Q: The site on this target, an HTH luxR-type domain-containing protein from Pseudomonadota, sets greasy tryptophan and methionine side chains among charged ones. How does a minibinder cover the first kind while satisfying the second?

The target sequence is: METITRGKWTGHLGMLLAPRELEALLWVAQDLTTKEIARLMEVSPGTVANGIERVIHKLKAKRRMDAVMKAWDQKIISPLALPLPALSPCML

The starting binder is: MELLSPEDIERAAERIRAMGKEERRRGRAELIYALAMGEASMSPEERERRAAEIAERKRLVFKIIFELLAEDGDEDQ

Folding the sequences together gives this model.
Amino acid sequence: METITRGKWTGHLGMLLAPRELEALLWVAQDLTTKEIARLMEVSPGTVANGIERVIHKLKAKRRMDAVMKAWDQKIISPLALPLPALSPCML
Amino acid sequence: MELLSPEDIERAAERIRAMGKEERRRGRAELIYALAMGEASMSPEERERRAAEIAERKRLVFKIIFELLAEDGDEDQ
């Protein structure tokens, strides 16, 4: 299963969300504004807003942060599994 | 890493309210992430055994997130 990672969150491609929708939602989980997300994704704020509305609709959510909760519940997104920086040598 | 207790969540909310506006956004995101890491650290068996507790904690966190967003007049300011 293909994944993308943005900041502290990972998303799974090939599920309910299209790739650009998934990417935008990963930034929403980190409470970025539509303008900030647009800058990062190099698209217009309108494009981001439309993508987030599709995410909300697809997940049957009430608003964008509710969409984060629902995507997380369905395992579409998850926190980035940090390489245990405390990876003790004995765990390898 | 442990699942956030209701007391942890309420204390985090108090800290976030005391922050400046820019820091509050970061604080909200960190609160969501801290909850997520607590669940992610559980074994599948533990997660299943504590499923109702986890669901309740998610609801509490997101209730607080929505309250904090409303307090800031959140419309992507």

A: Structures and outcomes here are all computed, not measured. The binder's second helix lays nonpolar side chains over target Trp9, Trp72 and Pro79, and its third covers target Met65 and Met69. Salt bridges link binder Arg25, Arg28, Lys58 and Asp76 to target Glu36, Asp31, Asp73 and Arg64, respectively. Each design changes the parent, meaning the best binder so far.

Q: Is binding preserved, improved or reduced following Arg25Glu with Asp76Asn?

A: Greatly reduced, by prediction. Binder Arg25 pairs with target Glu36 and hydrogen-bonds to the Asp31 backbone, while binder Asp76 engages target Arg64 and Thr34. The variant has no reliable placement. Putting an acid near acids and neutralizing a salt bridge are both plausible causes.

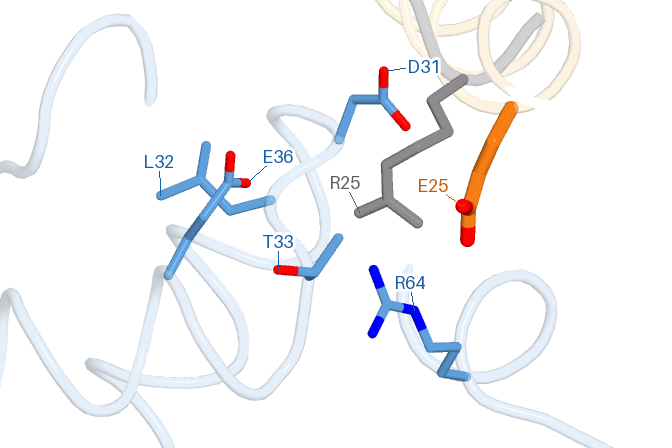
Arg25Glu, old side chain gray and new orange, with target residues including Asp31 and Glu36 in blue. These views use one predicted model apiece and draw its polar contacts as dashes; the description keeps to bonds found in a majority of the models.

Q: Is Leu35Arg with Asp76Glu harmful or helpful to the complex?

A: Very harmful in the model, which again finds no dependable pose. Arginine puts a charge where binder Leu35 lies against target Trp72, and glutamate lengthens the acid paired with target Arg64. Either could be responsible.

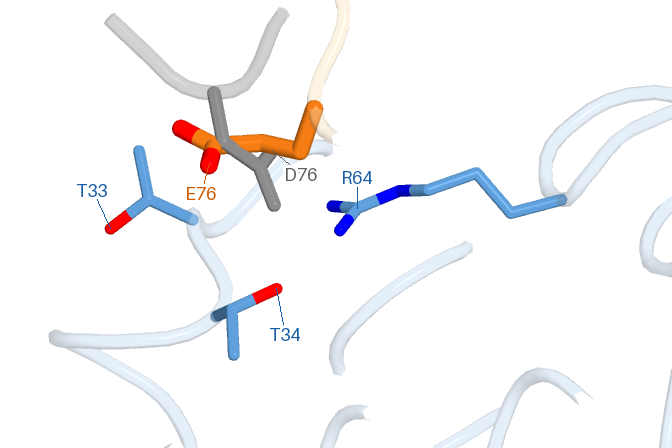
Asp76Glu laid onto the parent's pose, with target Thr34 and Arg64.

Q: Does Ile32Leu compromise recognition of the target?

A: No, predicted recognition is about the same. Leucine keeps isoleucine's contact with target Trp9 and also reaches Trp72, so this spot seems to tolerate a reshaped hydrocarbon of equal size. The parent stays.

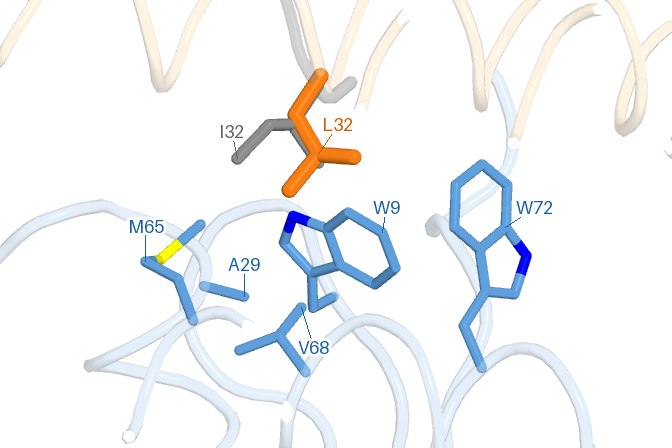
Ile32Leu with target Trp9, Met65 and Trp72.

Q: If we introduce Met1Val and Arg15Lys, should we expect the binder to improve?

A: Yes, a large improvement is expected, and this becomes the parent. Position 1 has no lasting target contact either way. Lys15, in the first helix, grazes target Cys90 and Met91, where arginine has no steady partner. So light a touch hardly explains the gain, and neither change can be credited alone.

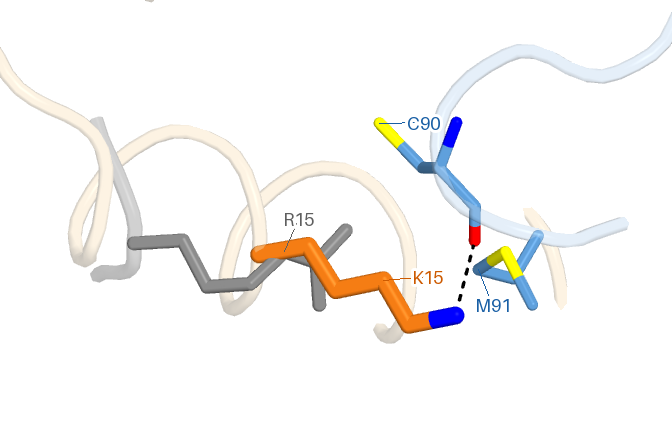
Arg15Lys with target Cys90 and Met91.

Q: What happens to binding when the binder carries Ile16Asn?

A: Predicted binding deteriorates sharply. Neither side chain holds a target contact, yet the binder shifts, and its Arg25 and Arg28 lose their respective salt bridges to target Glu36 and Asp31, though Arg25 pairs with Asp31 instead. A polar residue may unsettle the first helix's packing.

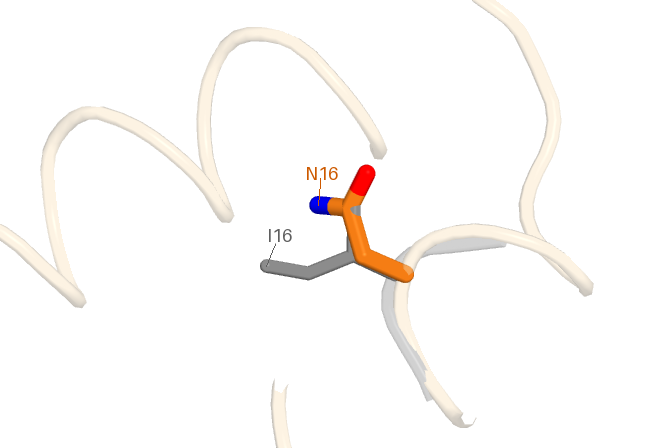
Ile16Asn, with the parent laid onto the new pose and no target residue near enough to draw.

Q: Does Ala12Phe preserve, improve or reduce binding?

A: It reduces predicted binding. Like the alanine, the ring finds no steady partner on the target. Binder Tyr33 loses target Leu87, and binder Asp76 its hydrogen bond to target Thr34, suggesting that the bulk acts indirectly.

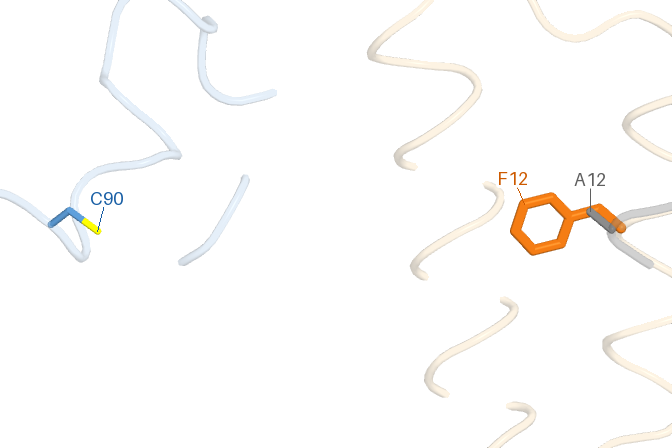
Ala12Phe with target Cys90.

Q: Is Phe66Trp harmful or helpful?

A: Strongly harmful, according to the prediction. In the third helix, Phe66 rests against target Arg63, Met65 and Asp66. Tryptophan trades these for target Lys62, and the original salt bridges of binder Arg25 and Arg28 go too. The larger ring apparently does not fit the same spot.

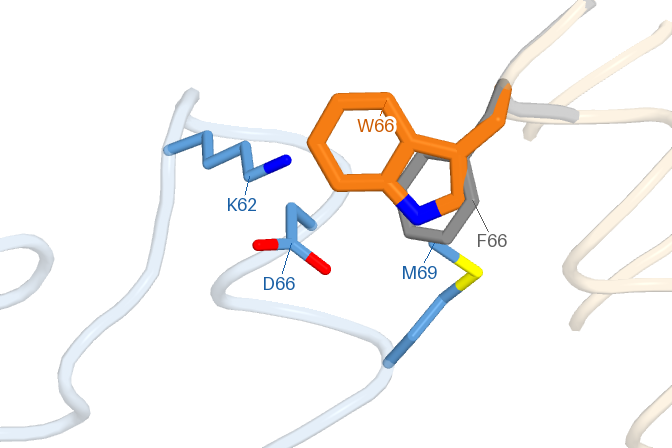
Phe66Trp, with the parent laid onto the new pose, beside target Lys62, Asp66 and Met69.

Q: Does Ile32Val with Glu75Ile compromise recognition?

A: Yes, modelled recognition suffers. In this parent, Ile32 touches target Trp9 and Met65, and the shorter valine swaps Met65 for Trp72. Binder position 75 only brushes target Arg63 either way, but neighboring Asp76 loses its hydrogen bond to target Thr34. The changes' effects cannot be separated.

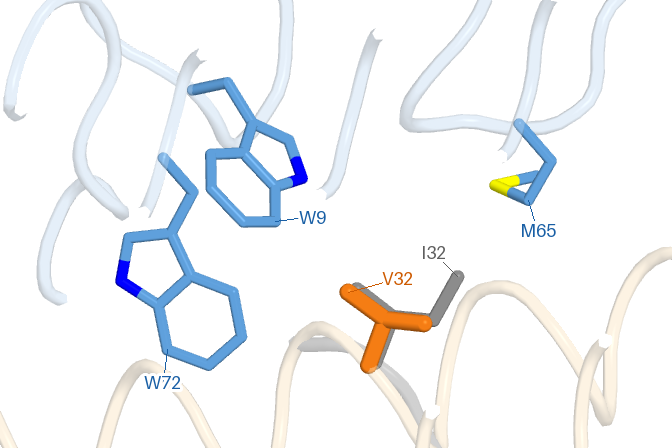
Ile32Val with target Trp9, Met65 and Trp72.

Q: Should we expect Ile16Met to improve the binder?

A: Yes, improvement is expected, and it is carried forward into the parent. Methionine reaches target Met91, which isoleucine does not. Binder Glu30 gains a hydrogen bond to the target's Ser88 backbone, and binder Tyr33 and Ala34 meet target Ala86, though Tyr33 leaves Leu87. Unlike asparagine, methionine stays nonpolar, and its flexible reach probably helps hold the target's C-terminal stretch.

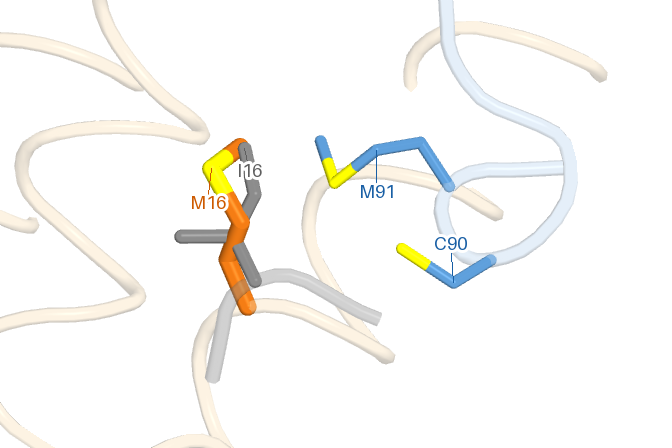
Ile16Met with target Cys90 and Met91.

Q: What happens to binding with Phe66Arg?

A: It deteriorates greatly in the model. Arginine forms a salt bridge with target Asp66, but sits near the like charge of target Lys70 and gives up the ring's packing. Binder Arg25 and Arg28 also lose their original pairings. The new bridge seems poor compensation.

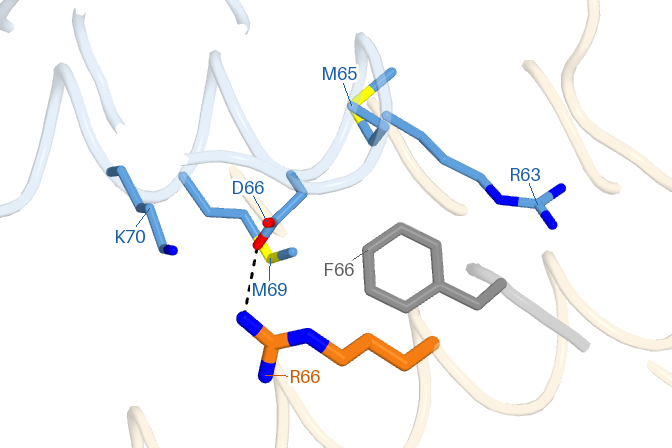
Phe66Arg with target Arg63, Met65, Asp66 and Lys70.

Q: Is binding preserved, improved or reduced following Ala34Met and Leu69Lys?

A: Much reduced, as computed. Binder Ala34 nestles against target Ala86 and Leu87, contacts that methionine loses, perhaps for lack of room. Lys69 keeps leucine's contact with target Met65 and adds a salt bridge to Asp31, but binder Glu30 loses its bond to the target's Ser88 backbone. This design cannot apportion the blame.

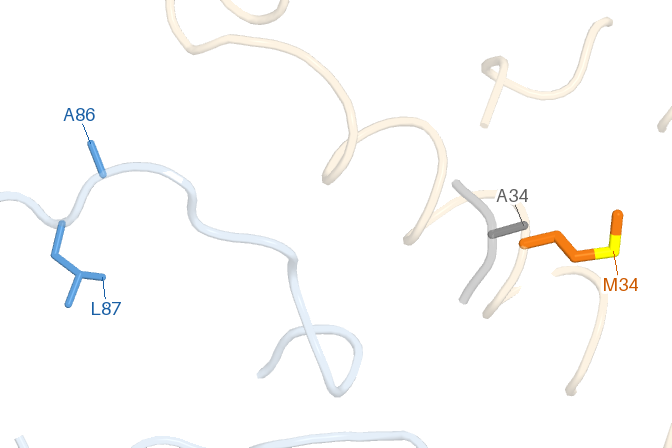
Ala34Met with target Ala86 and Leu87.

Q: Is Glu48Ala with Leu69Lys harmful or helpful?

A: The prediction is very harmful. Binder position 48 has no steady target contact before or after. Lys69 again pairs with target Asp31, while binder Phe66 loses target Met65 and binder Phe62 picks it up, suggesting that the third helix sits differently.

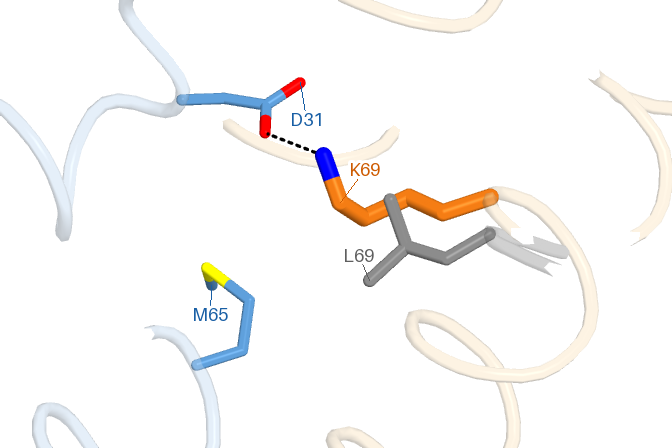
Leu69Lys with target Asp31 and Met65.

Q: Does Gly38Ala compromise recognition?

A: Yes, predicted recognition is badly compromised. Neither residue contacts the target steadily, but binder Tyr33, on the same helix, loses target Ala86 and its hydrogen bond to the Leu80 backbone. The added methyl may alter how the binder's helices fit together, though the contacts do not establish that.

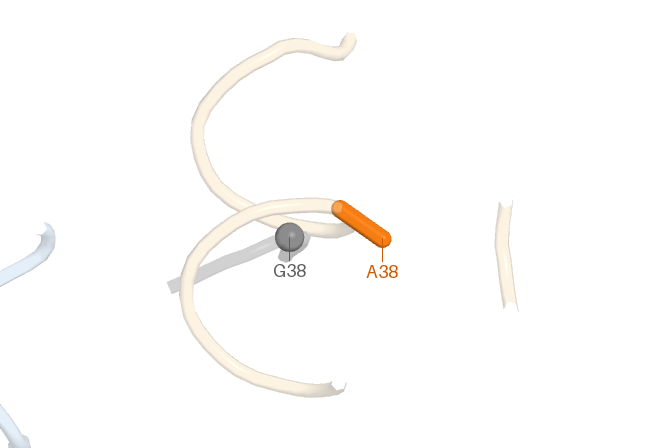
Gly38Ala, with no target residue near enough to draw.

Q: If we introduce Ile64Met and Leu69Lys, should we expect improvement?

A: No, expect a steep decline. Binder position 64 makes no lasting target contact in either form. Lys69 bridges to target Asp31 as before, while binder Phe66 loses target Met65 and Asp66, and binder Met37 loses target Ala81. Once more, the salt bridge comes with disturbed packing.

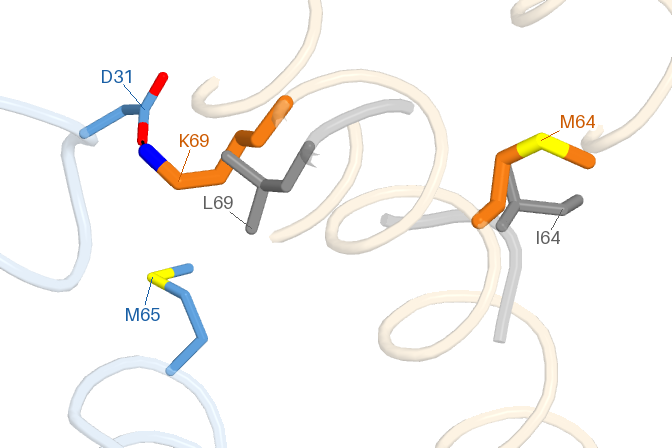
Leu69Lys and Ile64Met with target Asp31 and Met65.

Q: What happens to binding with Glu22Ala and Phe66Arg together?

A: Predicted binding deteriorates. Binder position 22 has no steady partner on the target either way. Arg66 again exchanges the ring's packing for a bridge to target Asp66, close to Lys70. The drop is smaller than with Phe66Arg alone, for no reason the contacts make clear.

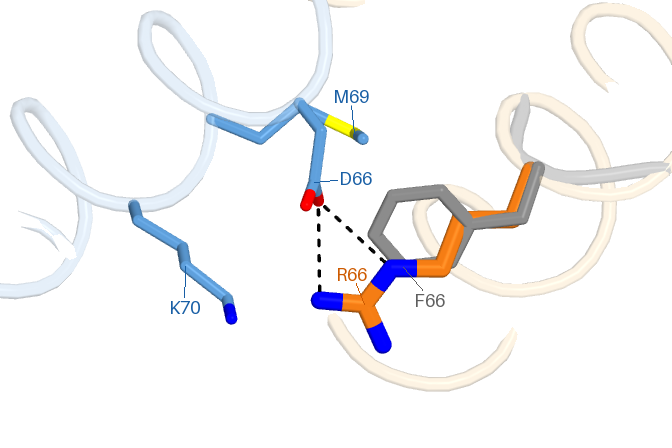
Phe66Arg, with the parent laid onto the new pose, beside target Asp66, Met69 and Lys70.

Q: Does combining Phe66Arg with Leu69Lys preserve, improve or reduce binding?

A: It reduces modelled binding. Arg66 now lies against target Arg63, a like charge, and Lys69 pairs with target Asp31. Neither retains the contact with target Met65 that phenylalanine and leucine make. Binder Phe62 moves onto Met65, but apparently cannot make up for them.

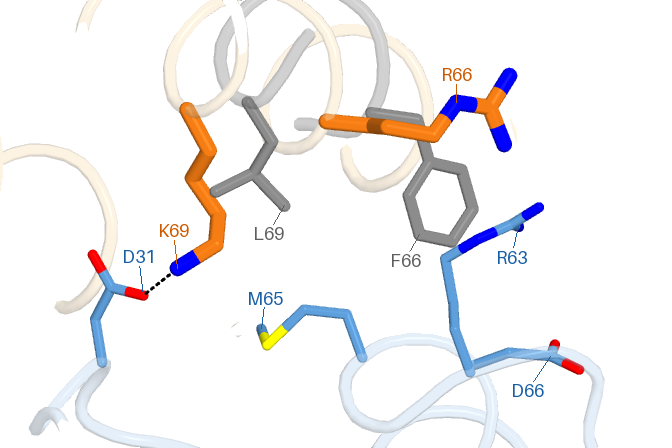
Phe66Arg and Leu69Lys with target Asp31, Arg63, Met65 and Asp66.

Q: Is Leu69Lys on its own harmful or helpful?

A: Very harmful, by prediction, so it needs no accompanying change to cause a decline. Lysine still touches target Met65 and bridges to Asp31, but binder Ala29, Tyr33 and Ala36 lose target Gln30, Ala86 and Trp9, respectively. Reaching for the acid may pull the binder out of its better fit.

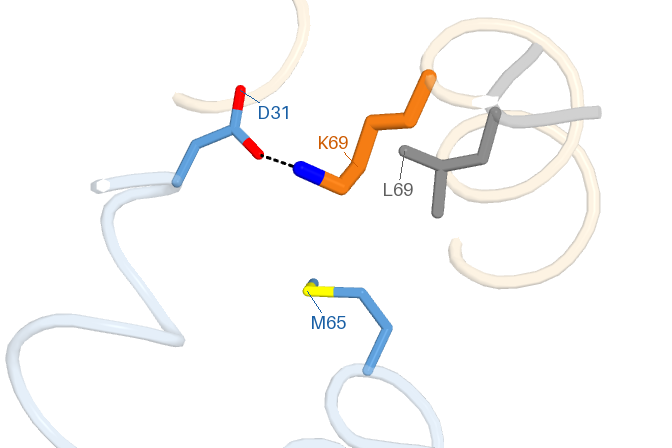
Leu69Lys with target Asp31 and Met65.

Q: Does Ala34Gln with Leu35Val compromise recognition?

A: Yes, severely in the model. Valine keeps leucine's contact with target Trp72, but glutamine loses alanine's with target Ala86 and Leu87. The pose moves, and binder Lys15 and Met16 let go of target Met91. Together with the methionine design, this suggests that position 34 needs to stay small, although neither design isolates it.

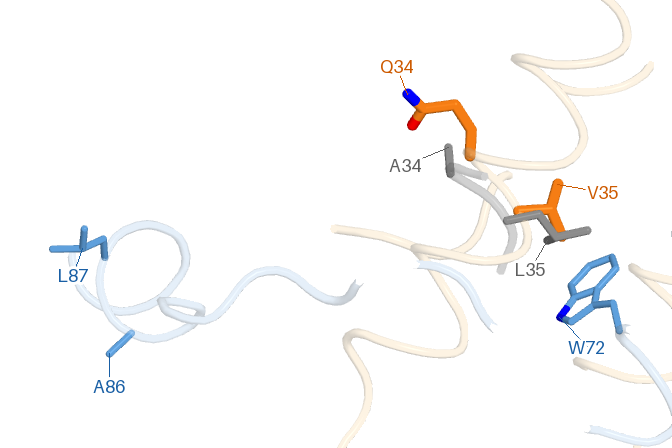
Ala34Gln and Leu35Val with target Trp72, Ala86 and Leu87.

Q: Should we expect improvement from Glu22Ala alone?

A: No, expect a large decline. Neither residue has a lasting target contact, yet binder Lys15 loses target Met91, Glu30 its bond to the target's Ser88 backbone, and Ala34 target Ala86. The contacts do not explain why, or why the same change softens the loss from Phe66Arg.

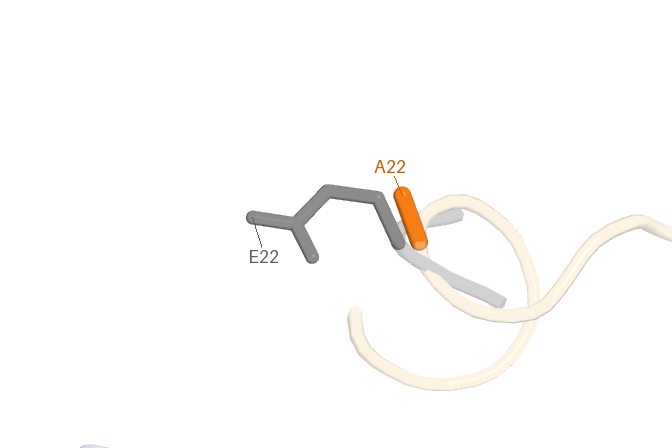
Glu22Ala, with no target residue near enough to draw.

Q: Which design is best overall?

A: The one carrying Met1Val, Arg15Lys and Ile16Met. It is predicted to bind far better than the start, with a confidently modelled interface in which its first helix also holds target Met91 and Leu92.

Its sequence is: VELLSPEDIERAAEKMRAMGKEERRRGRAELIYALAMGEASMSPEERERRAAEIAERKRLVFKIIFELLAEDGDEDQ

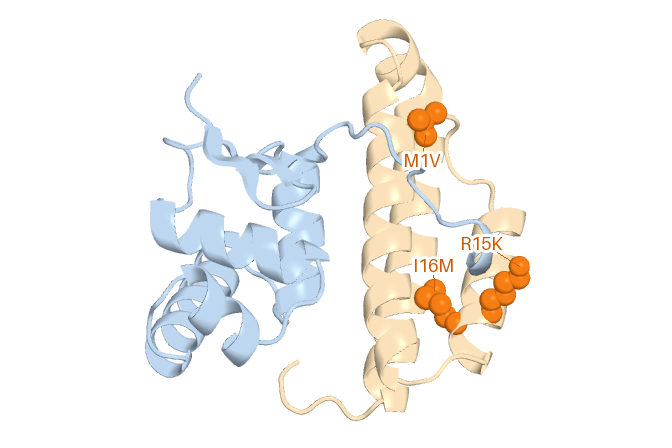
The final complex, target pale blue and binder pale orange, with side chains that differ from the start as orange spheres.

Q: What does this target want from a binder?

A: The predictions favor a nonpolar center. Binder Ile32, Tyr33, Leu35, Ala36 and Met37 cover the patch around target Trp9, Trp72 and Pro79, with leucine also tolerated at 32. Binder Phe62, Phe66 and Leu69 cover target Met65 and Met69. Around these, the best design keeps positive side chains at 25, 28 and 58 and an aspartate at 76, each facing an opposite charge. For the target's C-terminal stretch, the predictions favor methionine at 16, alongside Lys15, Glu30 and probably a small residue at 34.

They disfavor trading the packing at 66 or 69 for a salt bridge, enlarging Phe66, Ala12 or Gly38, and putting asparagine at 16. Positions without target contacts also call for care, since replacing Glu22 or Gly38 alone sharply weakens predicted binding.